Student: The target is the putative glyoxalase superfamily protein PhnB from Alphaproteobacteria: MGTEIIPYLFYRDVPAALDWLRRVFGFQEESRHPTSGGGMHASMLLDGQRIMMGQGSDAWRMVAPSDETKATAGIFVYVPDVRAHHARAEAAGAEISQPLADHGYGLTYTVWDLDQHPWYFTQASD

The starting binder is a nanobody: QVQLVETGGGLVQAGGSLRLSCAASGRTLSQYYVAWFRQAPGTEREFVALINYAGDPYYADSVKGRFVISRDNDKNMAYLQMNSLKSEDTAIYYCGAQRGVSSNEYGRADKYSYWGQGTQVTVSS

Predicted structure:
């Protein structure tokens, strides 16, 4: 097995985030597992690409974004059809932070998820 | 930031009803979980009810079947309908909000970032 880099995101309510990510961004649930502290660890796939998520821990300073802390990282995603992806997210009522626009390297929009993680969805230029 | 204001408290006889309102401003409640907690003198804030962003309600055992939580995102409001009130329900009631709370943490007041000033409910016997 080769090296793989997998984003691990912290959500305040992991089961709700799984439903949101499936409905709004089109991720499919791969697994979910309760943790000993009453939280949950989970993974999801989008076109075979994996993300992971968990509830996090204040004690370990692993938390979802907030008005105070802001977000310190974002997720950049190449998708084959960003217009369709954008339409899906918009129809689901997602908070679009930057509208769909061409930035020379590809057509891109940005959007906040359920806990205000920033996401960039881009269709690369041909 | 979201600001919350509770209204609808007052004096009511046992067996009576009250409806509390939680009005939000500054941001919409549409992606927030809203909870009601209550606090009697000399006690910690006690979880009463929560409604998630999708409208699913959850209740403390002590109020289940008597209280109904609801939300109206178009009006930026949440409500607590309190029926069959008992003297034990006497407390200051607070609405709190957060973008998400895990189900095993609904009863933890420290998981909610935004709070109203509270409204007094007094149930006379």
């Amino acid at each position: 097995m080769g090296t793989e880099i997998i984003p691990y995101l912290f959500y305040r309510d992991v089961p709700a985030a799984l439903d949101w990510l499936r409905r709004v961004f089109g991720f499919q649930e791969e697994s979910r597992h309760p943790t000993s502290g009453g939280g949950m660890h989970a993974s999801m796939l989008l076109d075979g690409q994996r993300i992971m998520m968990g509830q996090g821990s204040d004690a370990w300073r692993m938390v979802a974004p907030s008005d105070e802390t802001k977000a310190t990282a974002g997720i950049f995603v190449y998708v084959p059809d960003v217009r369709a992806h954008h339409a899906r997210a918009e129809a689901a009522g997602a908070e679009i932070s930057q509208p769909l626009a061409d930035h020379g390297y590809g057509l891109t929009y940005t959007v906040w998820d359920l806990d205000q993680h920033p996401w960039y969805f881009t269709q690369a230029s041909d | 930031q979201v600001q919350l204001v509770e209204t609808g408290g007052g004096l009511v006889q046992a067996g009576g009803s009250l409806r509390l309102s939680c009005a939000a401003s500054g941001r919409t409640l549409s992606q927030y979980y809203v909870a009601w907690f209550r606090q009697a003198p000399g006690t910690e804030r006690e979880f009463v009810a929560l409604i998630n962003y999708a409208g699913d309600p959850y209740y403390a055992d002590s109020v289940k079947g008597r209280f109904v939580i609801s939300r109206d995102n178009d009006k930026n409001m949440a409500y607590l309908q309190m029926n069959s009130l008992k003297s034990e329900d006497t407390a200051i009631y607070y609405c709190g909000a957060q973008r998400g709370v895990s189900s095993n943490e609904y009863g933890r007041a420290d998981k909610y970032s935004y709070w109203g000033q509270g409204t007094q409910v007094t149930v006379s016997s």

Where do they meet?

Tutor: Numbering each chain sequentially, the binder's loops, CDR1 to CDR3, cover a largely polar target surface including Arg12, Asp13, Gln55, Asp67 and Gln116, plus nonpolar Ala16 and Leu114. All structures and binding outcomes here are computed, not measured.

Student: What comes of editing the binder's Tyr33 to Ser and Val101 to Phe?

Tutor: Tyr33 in CDR1 lies against target Asp13 and hydrogen-bonds to it; Val101 in CDR3 grazes target Arg12 and Asp13. Predicted binding is weaker. No reliable pose emerges, but serine may be too short to reach Asp13.

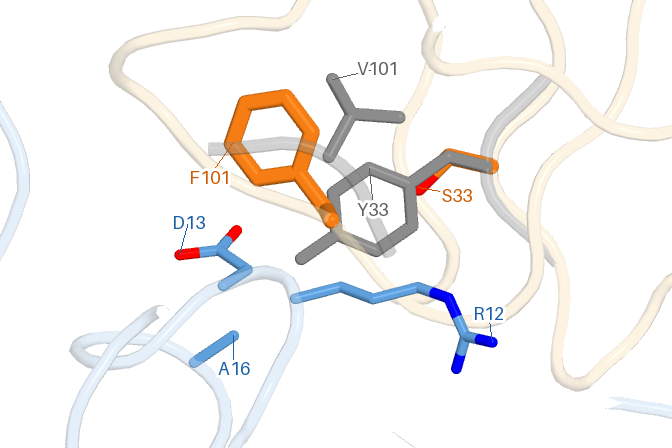
Tyr33 to Ser and Val101 to Phe are overlaid on the earlier pose near target Arg12 and Asp13, with old side chains gray, new ones orange and target residues blue. In every panel, a dashed line is a polar contact in that particular model; the description keeps to bonds found in a majority of the models.

Student: And Tyr33 to His with Tyr53 to Glu?

Tutor: Tyr33 contacts target Asp13, while Tyr53 in CDR2 rests on target Ala16 and Leu114. This design comes out behind in the prediction, its placement uncertain. Glutamate's charge may suit that nonpolar patch poorly.

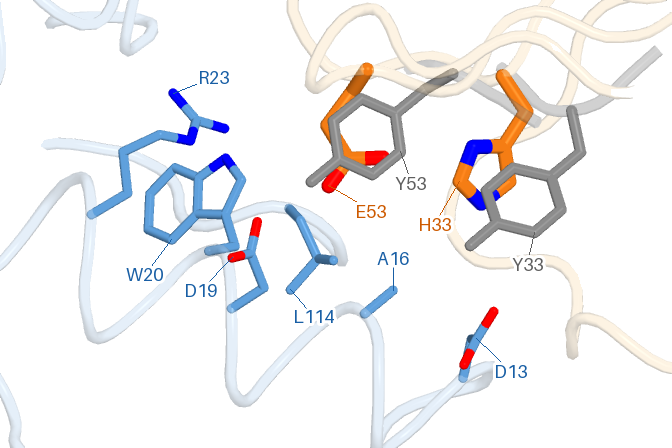
Tyr33 to His and Tyr53 to Glu appear with target Asp13, Ala16 and Leu114.

Student: What about Arg27 to Tyr and Val101 to Ala?

Tutor: Arg27 in CDR1 forms a salt bridge with target Asp67; Val101 makes little contact. The pair is predicted to weaken binding. New contacts are unclear, though tyrosine cannot replace the charge pairing.

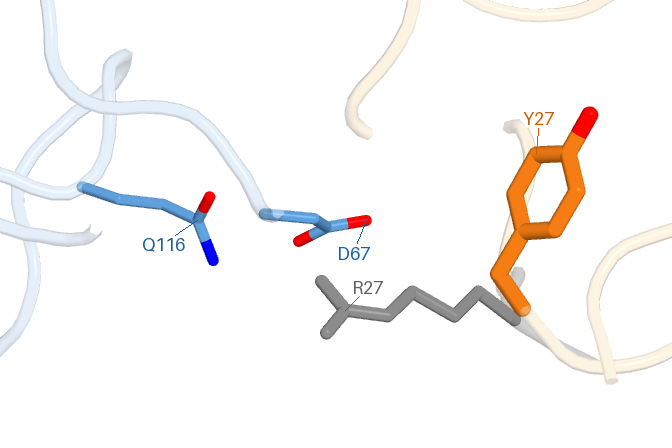
Arg27 to Tyr is overlaid on the earlier pose near target Asp67.

Student: And Ser102 to Ala alone?

Tutor: Ser102 in CDR3 hydrogen-bonds to target Gln55. The alanine version is predicted to bind more tightly and becomes the working design. Ala102's backbone hydrogen-bonds to that of target Arg12, so losing the hydroxyl may let the loop settle differently.

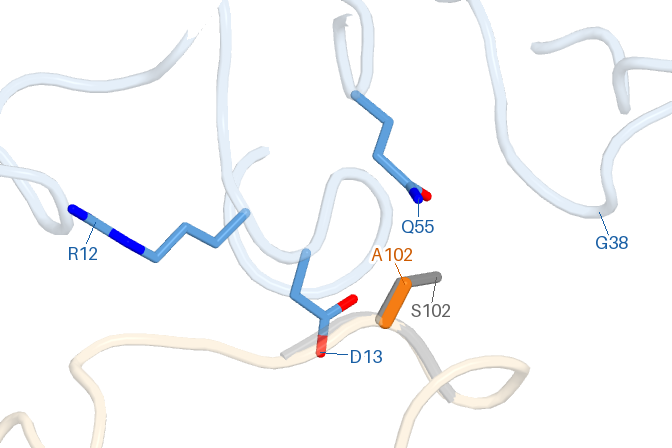
Ser102 to Ala appears with target Arg12 and Gln55.

Student: What about Gln31 to Leu with Ala102 to Ser?

Tutor: Gln31 in CDR1 brushes target Gly93 and Asp113; Ala102 makes that backbone bond. The modelled interface deteriorates, leaving no dependable pose. Restoring serine plausibly undoes the earlier gain, though leucine may contribute.

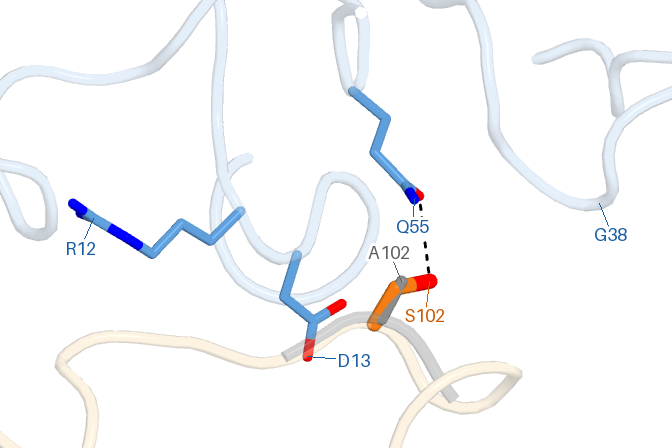
Ala102 to Ser appears with target Arg12 and Gln55.

Student: And Arg27 to Pro with Arg99 to Asn?

Tutor: Arg27 pairs with target Asp67, and Arg99 in CDR3 lies against target Gln116, hydrogen-bonding to it. Predicted binding is far weaker. The pose is unresolved, but removing two positive charges probably hurts against this acid-rich site.

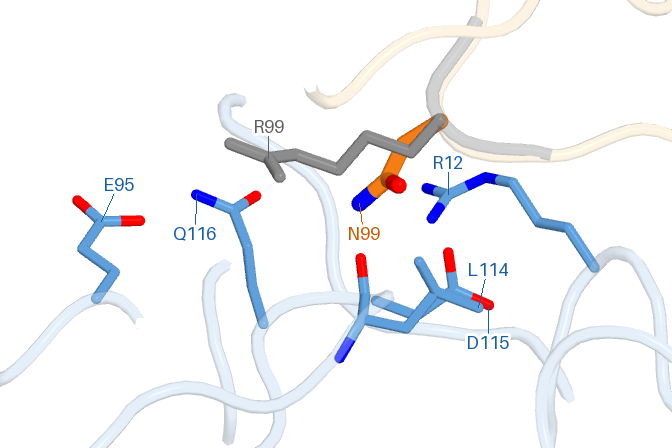
Arg99 to Asn is overlaid on the earlier pose near target Glu95 and Gln116.

Student: How about Tyr53 to Leu and Arg99 to Lys?

Tutor: Tyr53 touches target Leu114, and Arg99 engages target Gln116. This design is predicted to bind much more weakly and cannot be placed reliably. Hydrophobicity and charge survive, suggesting that the aromatic ring, arginine's branched hydrogen-bonding tip, or both matter.

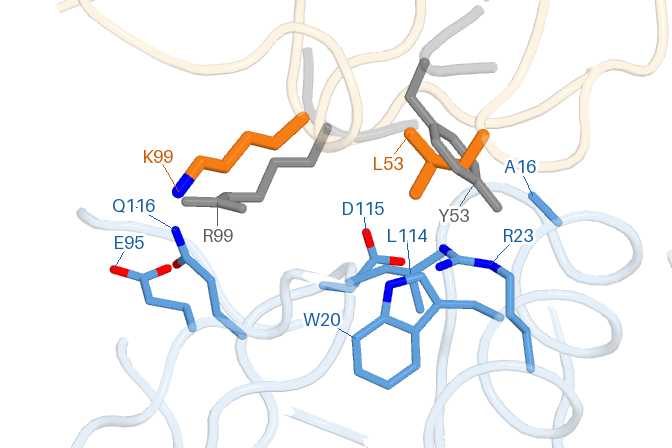
Tyr53 to Leu and Arg99 to Lys appear with target Leu114 and Gln116.

Student: And Arg99 to Val with Ala102 to Val?

Tutor: The old residues bond to target Gln116 and Arg12, respectively. The design falls far behind in the prediction, without a trustworthy pose. Valine lacks arginine's reach and polarity, and might crowd position 102.

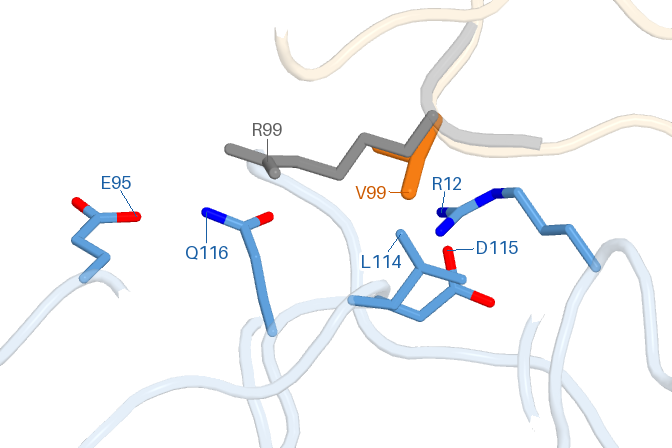
Arg99 to Val is overlaid on the earlier pose near target Glu95 and Gln116.

Student: What about Gln31 to Phe and Ala54 to Arg?

Tutor: Gln31 skims target Gly93 and Asp113; Ala54 in CDR2 has no consistent partner. The modelled interface improves, and both edits join the working design. Phe31 rests on target Glu95, and Arg54 on target Arg23 despite their like charges. Binder Tyr53 gains a hydrogen bond to Arg23, and binder Arg99 one to target Leu114's backbone, while binder Lys111 loses its salt bridge with target Asp58. The larger side chains may fill out the interface, but neither earns separate credit.

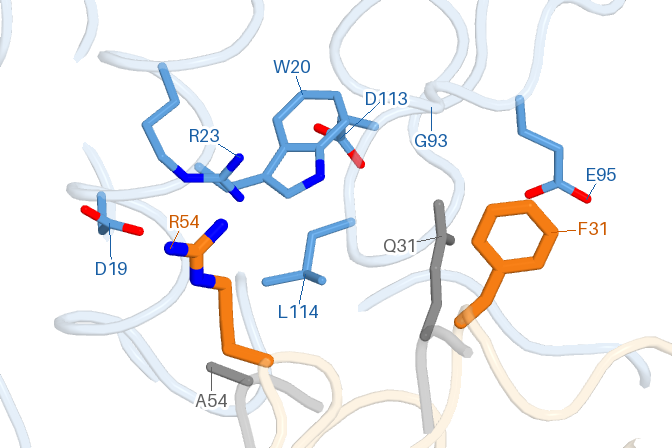
Gln31 to Phe and Ala54 to Arg appear with target Arg23 and Glu95.

Student: And Phe31 to Asn with Arg54 to Ala?

Tutor: The old residues lean on target Glu95 and Arg23. Predicted binding is weaker. Asn31 hydrogen-bonds to Glu95, Ala54 has no lasting contact, and binder Tyr53 loses its bond to Arg23. The new polar contact apparently cannot repay those losses.

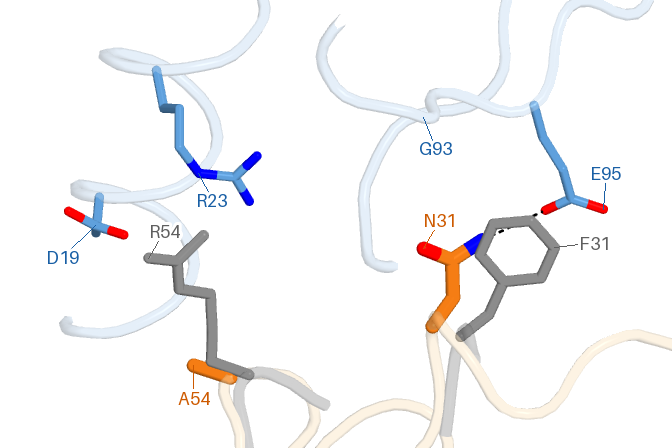
Phe31 to Asn and Arg54 to Ala appear with target Arg23 and Glu95.

Student: What comes of Arg99 to Gly and Val101 to Ala?

Tutor: Arg99 now forms a salt bridge with target Glu95 and contacts target Leu114 and Gln116; Val101 remains marginal. The modelled interface deteriorates sharply. No clear pose remains, and losing arginine's side chain seems the likelier cause.

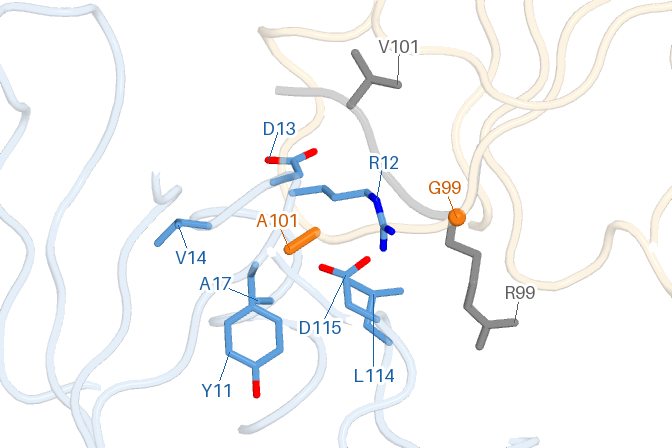
Arg99 to Gly and Val101 to Ala are overlaid on the earlier pose near target Arg12, Asp13 and Leu114.

Student: And Arg54 to Asp with Ala102 to Arg?

Tutor: Arg54 touches target Arg23, and Ala102 bonds to target Arg12's backbone. These edits are predicted to weaken binding greatly. The geometry is uncertain, but Arg102 could crowd or repel Arg12, and Asp54 could repel target Asp19.

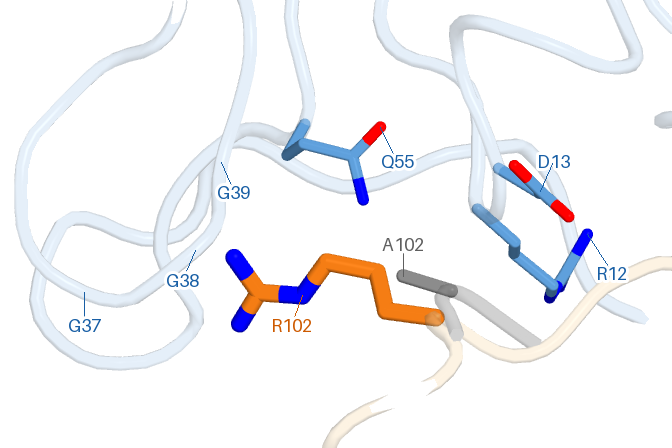
Ala102 to Arg appears with target Arg12, Gly38 and Gln55.

Student: How about Tyr33 to Arg and Tyr53 to Leu?

Tutor: Tyr33 holds target Asp13; Tyr53 now lies against target Trp20 and Leu114 and bonds to Arg23. Predicted binding is much weaker, with no settled pose. Tyrosine's combination of ring and hydroxyl probably matters at one or both positions.

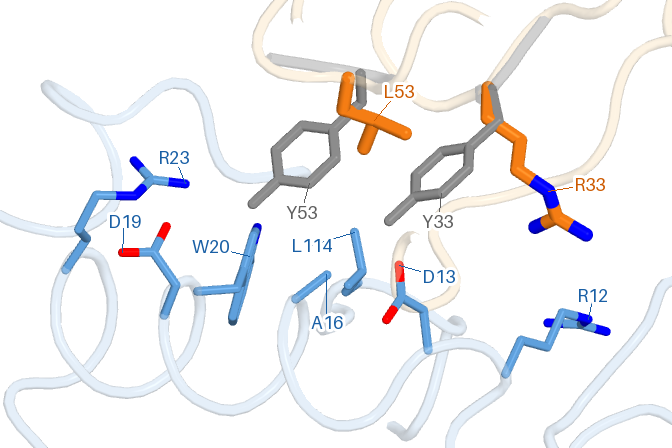
Tyr33 to Arg and Tyr53 to Leu are overlaid on the earlier pose near target Asp13, Trp20 and Leu114.

Student: And Ser30 to Arg with Gly100 to Ser?

Tutor: Ser30 in CDR1 has no regular contact; Gly100 in CDR3 grazes target Arg12 and Asp115. Predicted binding is stronger, so the working design takes both. Arg30 hydrogen-bonds to target Gly93's backbone. Ser100 touches target Leu114 and hydrogen-bonds to target Asp115 and Asp13's backbone, while binder Arg99 gains a bond to target Asp113's backbone. Together these seem to outweigh binder Ala102 losing its bond to target Arg12 and binder Asn104 leaving target Gly38.

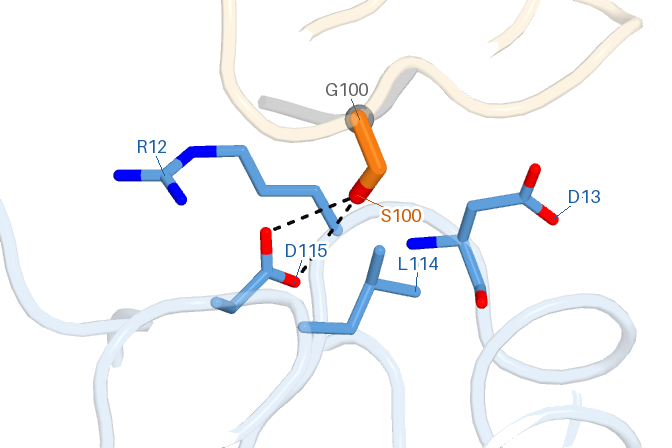
Gly100 to Ser appears with target Asp13, Leu114 and Asp115.

Student: What about Arg54 to Gly and Ser100 to Arg?

Tutor: Arg54, still against target Arg23, now forms a salt bridge with target Asp19; Ser100 makes the bonds just described. This design comes out far behind in the prediction. Its contacts are unresolved, but glycine forfeits the bridge, and arginine may not fit serine's space.

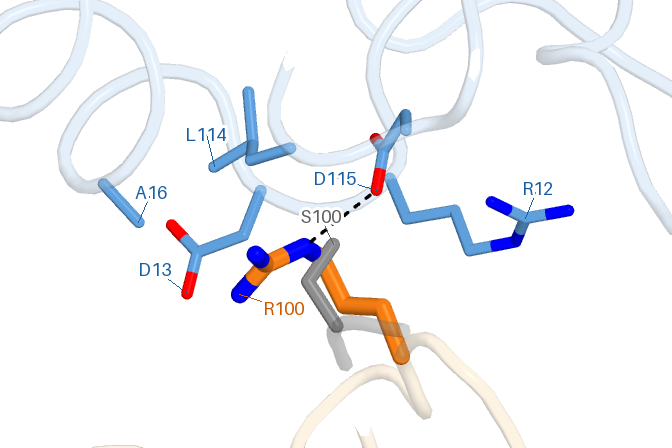
Ser100 to Arg appears with target Asp13, Leu114 and Asp115.

Student: Which design is best overall?

Tutor: The one combining Ser30 to Arg, Gln31 to Phe, Ala54 to Arg, Gly100 to Ser and Ser102 to Ala: QVQLVETGGGLVQAGGSLRLSCAASGRTLRFYYVAWFRQAPGTEREFVALINYRGDPYYADSVKGRFVISRDNDKNMAYLQMNSLKSEDTAIYYCGAQRSVASNEYGRADKYSYWGQGTQVTVSS

It is predicted to bind far more tightly than the start, with moderate confidence in the modelled interface.

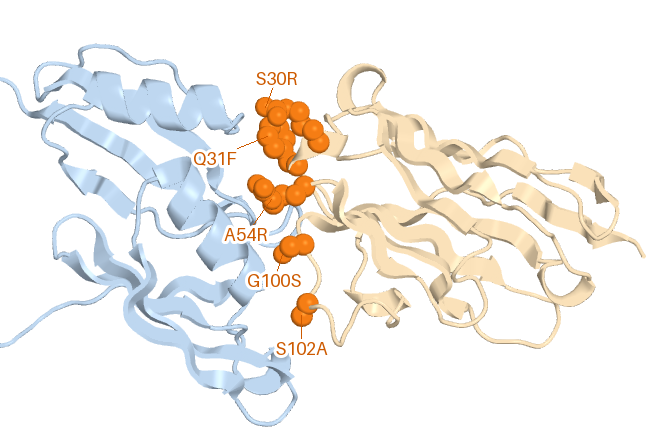
The final complex shows the target in pale blue and the binder in pale orange, with changed side chains as orange spheres.

Student: So what does this target want?

Tutor: The predictions favor binder arginines at 27 and 99, pairing with target Asp67 and Glu95, and tyrosines at 33 and 53, against target Asp13 and the patch around Trp20 and Leu114. In CDR3 they favor small residues: serine at 100 and alanine at 102. Binder Arg30, Phe31 and Arg54 extend the contacts, though, like Ser100, they are supported only by paired edits. The predictions argue against replacing Arg99 or either tyrosine, adding bulk at 100 or 102, or placing acidic residues at 53 or 54, with the same caution about pairs.